Target, RNA 2',3'-cyclic phosphodiesterase from Archaeoglobus fulgidus: MRLFVAVDVDDSIREKVKPILKELSGVSGVKAVEPENLHITLLFLGEVGEEKLARIEERLSEVTFQPFKISFEGVGAFPNPGSPRVVWIGVKEEGELTRLANSVYEKLKKLGFRRDKDFKAHLTVGRVKRKNPEVADIVRKYSSESFGEMEVRDFRLKQSILTPKGPIYKDLRVFE

Starting design, a 63-residue minibinder: GITEEEWDEKRAELLAALRRLGVTDEEEVEDFIFEMPDEFMNFIENGDLDNVISAFERWRAAK

Backbone model:
Amino acid sequence: MRLFVAVDVDDSIREKVKPILKELSGVSGVKAVEPENLHITLLFLGEVGEEKLARIEERLSEVTFQPFKISFEGVGAFPNPGSPRVVWIGVKEEGELTRLANSVYEKLKKLGFRRDKDFKAHLTVGRVKRKNPEVADIVRKYSSESFGEMEVRDFRLKQSILTPKGPIYKDLRVFE
Amino acid sequence: GITEEEWDEKRAELLAALRRLGVTDEEEVEDFIFEMPDEFMNFIENGDLDNVISAFERWRAAK
Repeated sequence: MRLFVAVDVDDSIREKVKPILKELSGVSGVKAVEPENLHITLLFLGEVGEEKLARIEERLSEVTFQPFKISFEGVGAFPNPGSPRVVWIGVKEEGELTRLANSVYEKLKKLGFRRDKDFKAHLTVGRVKRKNPEVADIVRKYSSESFGEMEVRDFRLKQSILTPKGPIYKDLRVFE
Repeated sequence: GITEEEWDEKRAELLAALRRLGVTDEEEVEDFIFEMPDEFMNFIENGDLDNVISAFERWRAAK
């Protein structure tokens, strides 16, 4: 199973992001993220045997947090807007999302899951196959745009399932 | 985040590893990175070559 831990966006954020998704989908060499697939990854687990699922769920159930707000501001690209591969929306927070991601990591670390880089939140909105100056123009256009805020009330264990049209995501369990 | 140098180094590492396994079509590897960027970004972040090769093989089989 290909697993990851994530926070989904709420309907308000999804609606505010749809215009940039539509704009990206009109650019040659760019594939926009489907609105239903919008999420913030907290920890990538990779290939996981089904025998480990119960232990992962048990450890994740030990994570505690109080609901908190995050906001979505600005657009950028990895590695950079001049050589874009992934287009993202920035996530602003006061450390609560980072603490949640770190708590998830500390619980799963003992099961052998690794993270070499510090957590940095982002919302992926598009993928780029080949260089297109329109991507840099879109990033510049939205560099300071606000896409609103939401309350984080849960996180999810998700499975990535490959289909002929790409990955789909299934919620295995929700944690509050 | 992820720098262009980090991206290019890990791309080259993946290409070299897949060539040793008989994968010679670089465009196929680019298509994998394009369609599965989270798998490739995880490889950049964690360096787990066996995991990203497994992801590539599953992706190729699903096509």

The site spans strands and loops rich in basic residues. Binder helix 2 lays Phe34 against target Lys31, Arg127, Val128 and Lys129. Helix 3 covers target Phe44, Phe78 and Val86, helix 1 meets target Pro79 and Arg85, and helix 4 reaches target Arg2, Glu47 and Leu162.

All structures and outcomes here are computed, and none has been confirmed by experiment. Each round mutates the incumbent, the best design so far, and is judged against it.

## Round 1: P37W/N46R

P37W/N46R is expected to weaken binding greatly. In helix 3, Trp37 keeps proline's contact with target Arg127 and adds Val86, while Arg46 trades a hydrogen bond to the target's Asp116 backbone for bonds to the backbone of Leu45 and Arg114. The binder shifts, perhaps to accommodate the larger side chains. The starting design stays.

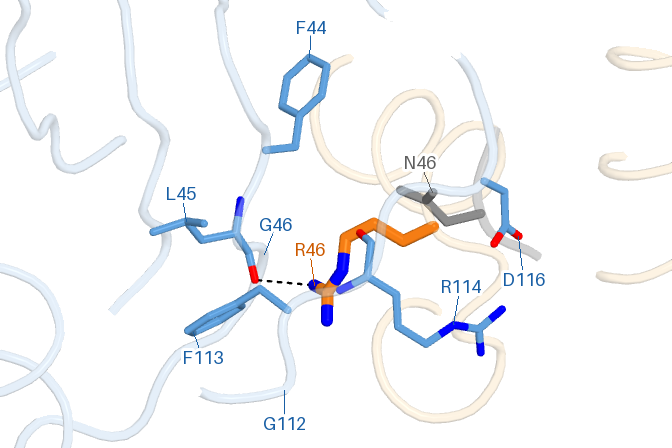
N46R near target Leu45, Arg114 and Asp116, with the old side chain gray, the new one orange and target residues blue. Throughout, dashed lines are the polar contacts of just the one model drawn; some don't hold up in repeat predictions, and the text doesn't count them.

## Round 2: P37W/N51F

Against the target, P37W/N51F makes for an essentially unchanged binder in the prediction. Phe51, in helix 4, replaces hydrogen bonds to target Arg2 and Glu47 with packing, and the binder again shifts. Since Trp37 recurs, Arg46 looks the likelier cause of the previous loss, unless Phe51 compensates here. Neither mutation is kept.

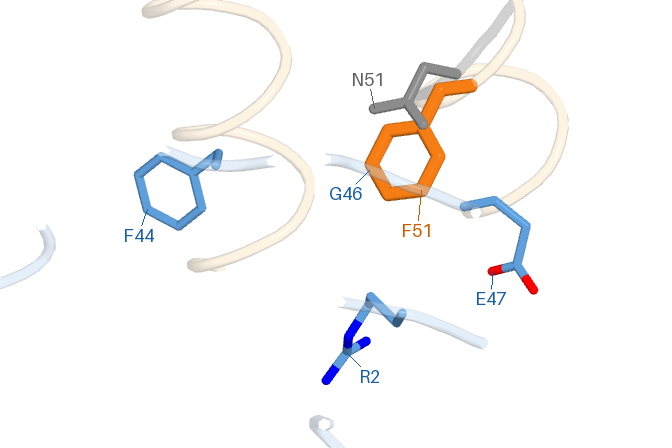
N51F beside target Arg2, Gly46 and Glu47.

## Round 3: E39D/N51D

From what the model says, E39D/N51D likely diminishes binding slightly. Both aspartates form salt bridges with target Arg2, but the shorter Asp39 in helix 3 no longer reaches target Phe44. Binder Phe34 also loses its backbone hydrogen bond to target Arg127. Reach may matter as well as charge, and the pair is dropped.

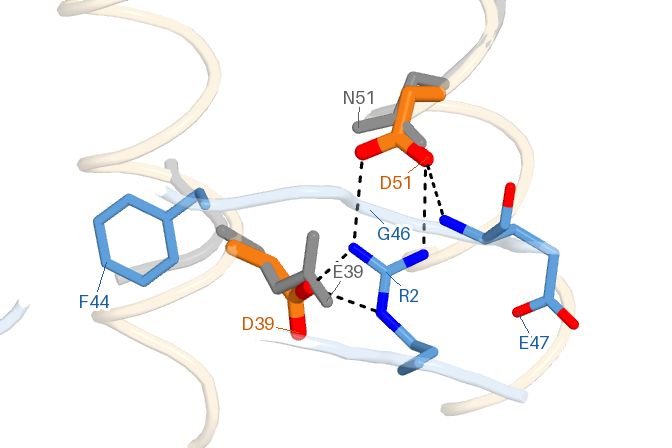
E39D/N51D near target Arg2, Phe44 and Glu47.

## Round 4: E35N

On this prediction, E35N would make binding stronger. Glu35, at the end of helix 2, only grazes the target, whereas Asn35 hydrogen-bonds to the backbone of target Pro164 and rests against Lys165. An amide can donate to a backbone carbonyl, as a charged carboxylate cannot. Binder Met36 and Trp59 also gain contacts around this target loop, which plausibly contributes. E35N enters the incumbent.

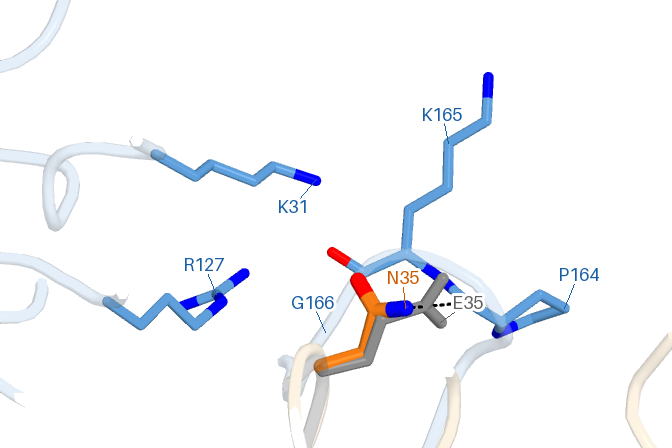
E35N beside target Pro164, Lys165 and Gly166.

## Round 5: M41W/A55W

M41W/A55W seems to diminish predicted affinity sharply. In the incumbent, Met41 of helix 3 nestles against target Phe78 and Val86, and Ala55 of helix 4 lies just within reach of target Arg2 and Leu162. The variant cannot be placed reliably, so crowding by the tryptophans is only a guess. Both are discarded.

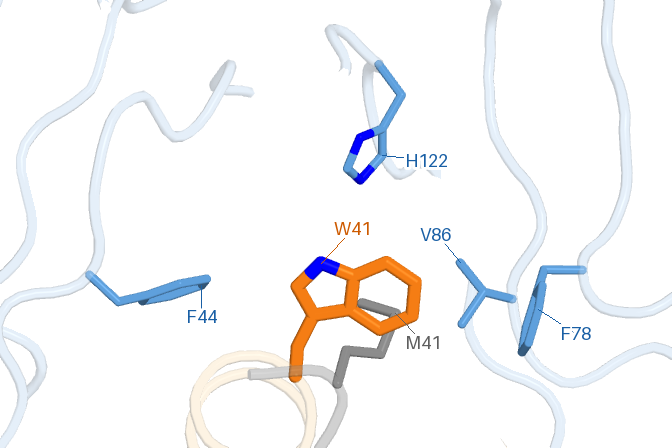
M41W among target Phe44, Phe78, Val86 and His122.

## Round 6: E6Y/N51E

The E6Y/N51E variant's modelled engagement with the target likely fades greatly. Tyrosine removes the charge that pairs Glu6 of helix 1 with target Lys117, and glutamate lengthens the side chain facing target Arg2 and Glu47. No dependable arrangement emerges to show which change matters. The incumbent stands.

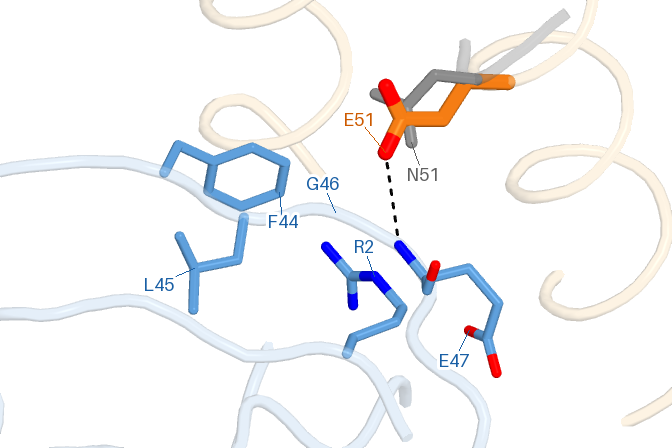
N51E near target Arg2, Gly46 and Glu47.

## Round 7: I2T/F34V

I2T/F34V is expected to weaken binding severely. Near the binder's N-terminus, Thr2 loses isoleucine's contact with target Phe78. Val34 still touches target Arg127 and Lys129 but gives up Lys31, Val128 and the backbone bond to Arg127, and the binder moves. Valine probably cannot span the surface the ring covers, though Thr2 may share the blame. Neither is kept.

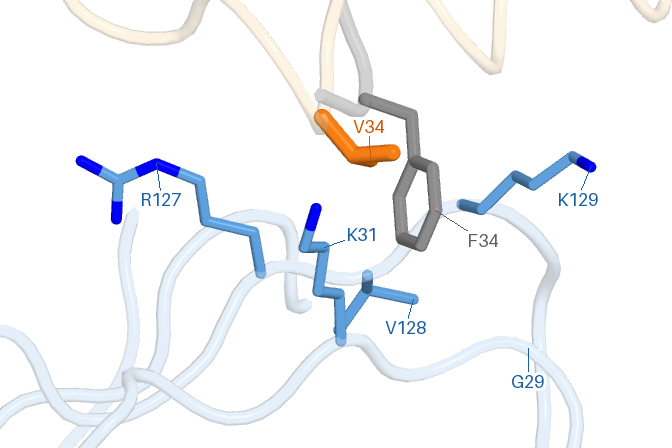
F34V beside target Lys31, Arg127, Val128 and Lys129.

## Round 8: P37N/A55Q

Against the target, P37N/A55Q makes for a far worse predicted binder. Asn37 hydrogen-bonds to target Arg127 but leaves Val86, and Gln55 bonds to target Arg2 and Glu47. Meanwhile binder Phe34 loses its backbone bond and Asn35 lets go of the target loop. The new polar contacts apparently fail to repay those displaced, and the incumbent remains.

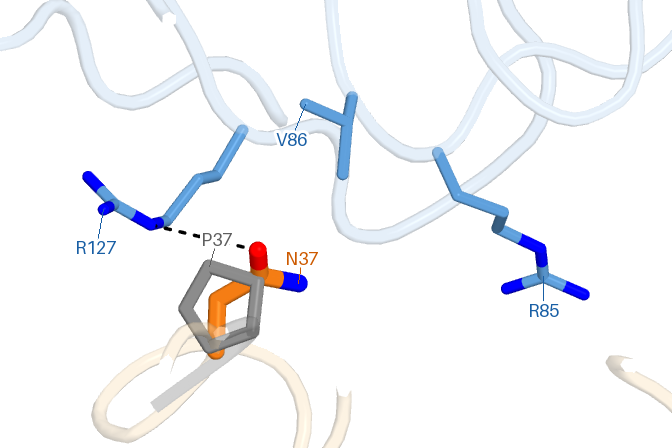
P37N near target Arg85, Val86 and Arg127.

## Round 9: E4N/R58N

From what the model says, E4N/R58N likely diminishes binding greatly. Asn4 in helix 1 stays against target Pro79 but lacks glutamate's hydrogen bond to Ser83. Asn58 in helix 4 forfeits arginine's salt bridge to target Glu47 and its packing against Arg2. Both replacements may be too short, and both are set aside.

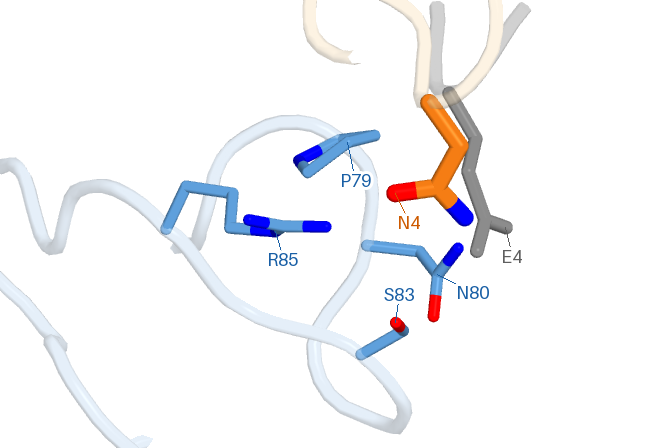
E4N beside target Pro79, Asn80 and Ser83.

## Round 10: F34Q/R58W

On this prediction, F34Q/R58W would make binding much weaker. The binder loses the ring lying across target Arg127 to Lys129, along with the charge that pairs with target Glu47. The variant's placement is too uncertain for new contacts to explain the result. The incumbent is unchanged.

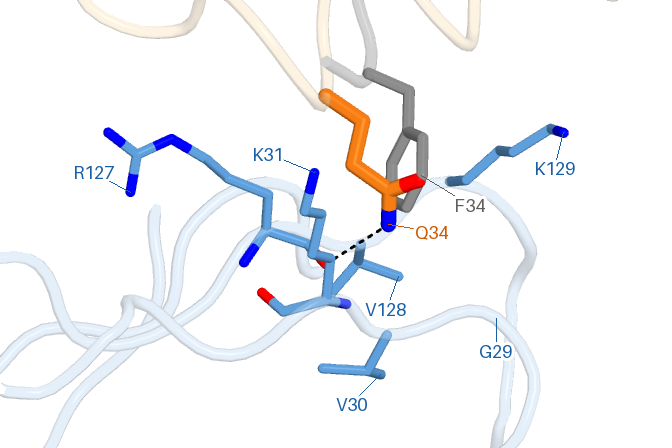
F34Q near target Lys31, Arg127, Val128 and Lys129.

## Round 11: E45Q/R58M

E45Q/R58M seems to diminish computed affinity. Gln45, in helix 3, stays against target Lys117 and adds main-chain hydrogen bonds with that residue and Asp116. Met58 keeps contact with target Arg2 but loses Glu47, while binder Met41 and Asn46 also shed contacts. These losses may outweigh the gains, and neither mutation carries forward.

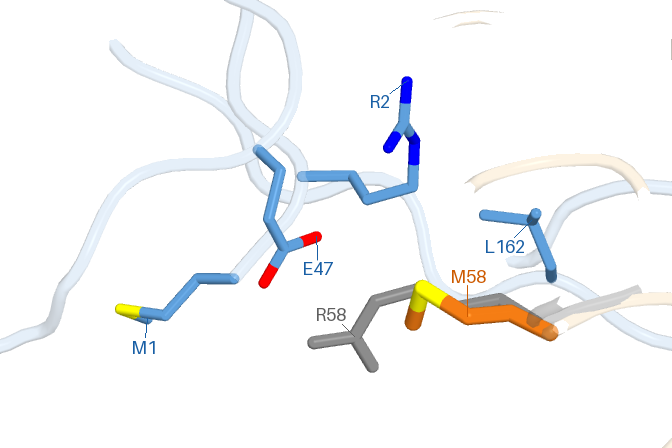
R58M among target Arg2, Glu47 and Leu162.

## Round 12: M36Q/N51D

The M36Q/N51D variant's predicted engagement with the target likely remains steady. In the loop between binder helices 2 and 3, Gln36 gives up methionine's contact with target Pro167 but hydrogen-bonds to the Thr163 backbone. Asp51 gains a salt bridge with target Arg2, while binder Glu6 loses its own with target Lys117. The trades appear to cancel, so the incumbent stays.

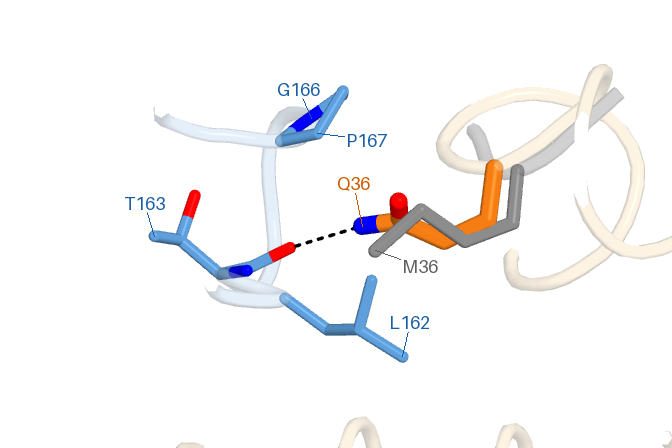
M36Q beside target Leu162, Thr163, Gly166 and Pro167.

## Round 13: F34E/R58W

F34E/R58W is expected to weaken binding by a wide margin. Of phenylalanine's partners, Glu34 retains only target Lys129. Trp58 lies against target Arg2, Ile161 and Leu162, without the salt bridge to Glu47. Each replacement of binder Phe34 accompanies a large loss, suggesting that this basic patch prefers a broad nonpolar face even to an acid, although none is tested alone. The pair is rejected.

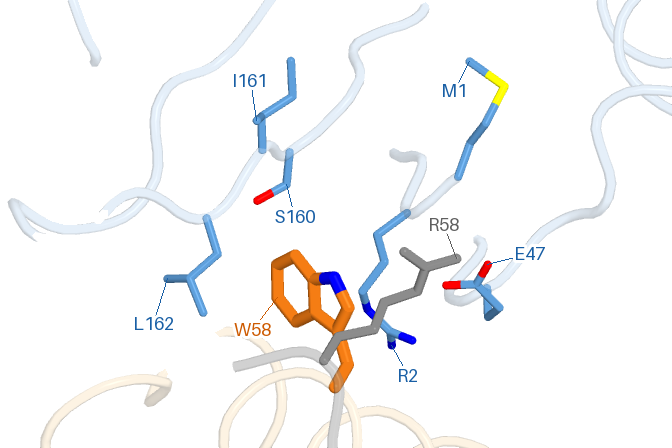
R58W near target Arg2, Glu47, Ile161 and Leu162.

## Round 14: M36N/R58E

Against the target, M36N/R58E makes for a better binder in the model. Glu58 rests on target Leu162 and hydrogen-bonds to its backbone, and an acid may suit nearby target Arg2. Yet it also sits close to the like-charged target Glu47, Asn36 surrenders nearly all of methionine's packing, and binder Asn35 loses its loop contacts. The contacts do not readily explain the gain. Both mutations join E35N in the incumbent.

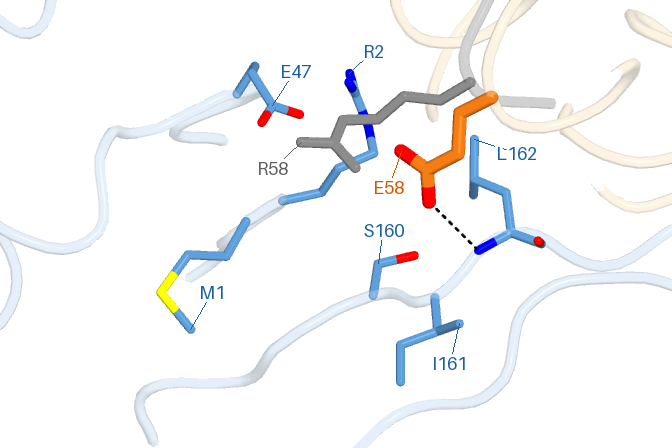
R58E among target Arg2, Glu47 and Leu162.

## Round 15: N51D

From what the model says, N51D likely has no real effect on binding. Asp51 turns the hydrogen bond with target Arg2 into a salt bridge and keeps the bond to the Glu47 backbone. The cost of desolvating a charge may offset the attraction. This hints that E39D caused the slight loss in round 3, albeit in a different background. Asn51 stays.

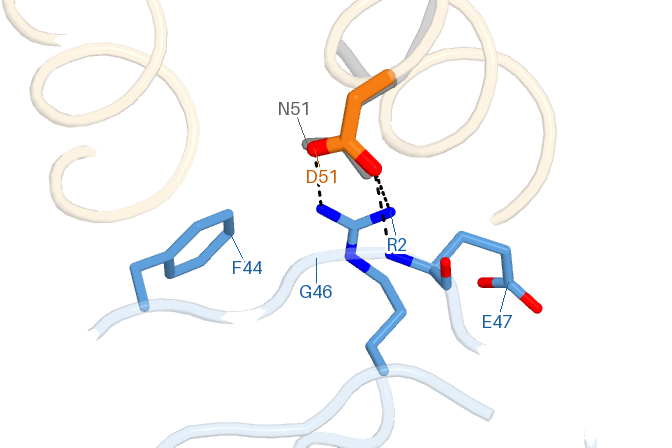
N51D beside target Arg2, Gly46 and Glu47.

## Round 16: N51D/E58Q

On this prediction, N51D/E58Q would make binding little different. Asp51 again pairs with target Arg2. Gln58 leaves target Leu162 to lie against Arg2 and hydrogen-bond to Glu47, so relief of charge repulsion may balance the lost contacts. Neither mutation is adopted.

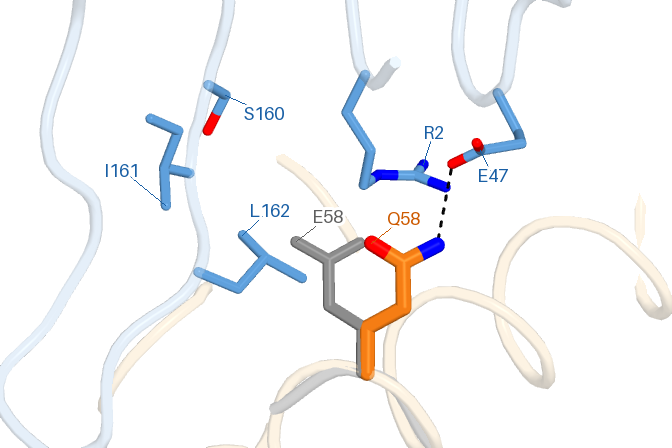
E58Q near target Arg2, Glu47 and Leu162.

## Round 17: N36H/E45L

N36H/E45L seems to enhance predicted affinity slightly. Where Asn36 only brushes target Leu162, His36 fits against Leu162, Gly166 and Pro167 and hydrogen-bonds to the Thr163 backbone. Binder Asn35 regains its hold on target Pro164 and Lys165, while Leu45 leans on target Lys117 as glutamate did. The restored loop contacts are a plausible cause, though neither mutation is isolated. Both are kept.

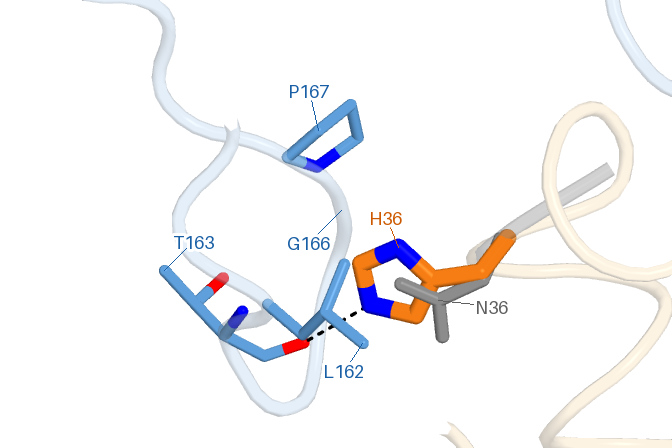
N36H beside target Leu162, Thr163, Gly166 and Pro167.

## The resulting design

The best design carries E35N/M36H/E45L/R58E and is predicted to bind far better than the start, with a confidently modelled interface.

Its sequence: GITEEEWDEKRAELLAALRRLGVTDEEEVEDFIFNHPDEFMNFILNGDLDNVISAFEEWRAAK

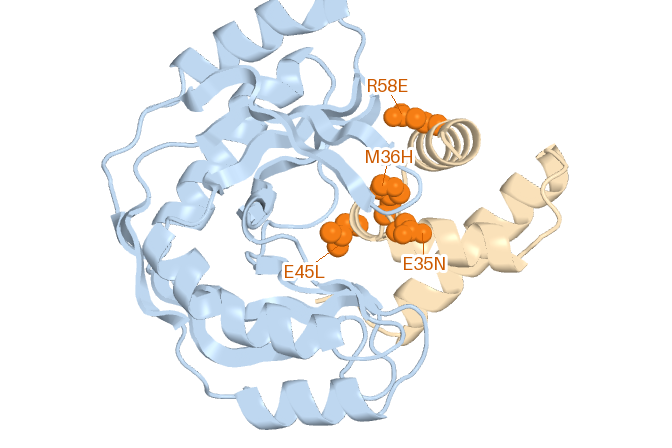
The whole final complex, with the target pale blue, the binder pale orange and side chains that differ from the start as orange spheres.

## What the target wants

The predictions favor a nonpolar center, with binder Phe34 across target Arg127 to Lys129, Pro37 against target Val86 and Arg127, and Met41 on target Phe78 and Val86. Around it, binder Glu6, Glu30, Asp31 and Glu39 pair with target Lys117, Arg85, Lys129 and Arg2 respectively. Binder Glu4 and Asn46 supply hydrogen bonds to target Ser83 and the Asp116 backbone.

They also favor hydrogen-bond donors facing the target backbone at Thr163 and Pro164. Binder Asn35 is the only gain shown by a single mutation, and His36 offers both a donor and packing, though position 36 accepts several side chains. Binder position 58 does best with glutamate, which pairs with target Arg2 in the final complex, or about equally with glutamine. Position 51 takes asparagine or aspartate, and position 45 accommodates leucine.

The predictions argue most consistently against replacing binder Phe34. They also disfavor the pairs that add bulk at binder positions 41 and 55, put arginine at 46, make 37 and 55 polar, or remove the acid at 4 or 6, though individual blame remains uncertain. An added salt bridge or hydrogen bond does not by itself promise stronger predicted binding, so each should be weighed against the contacts it displaces.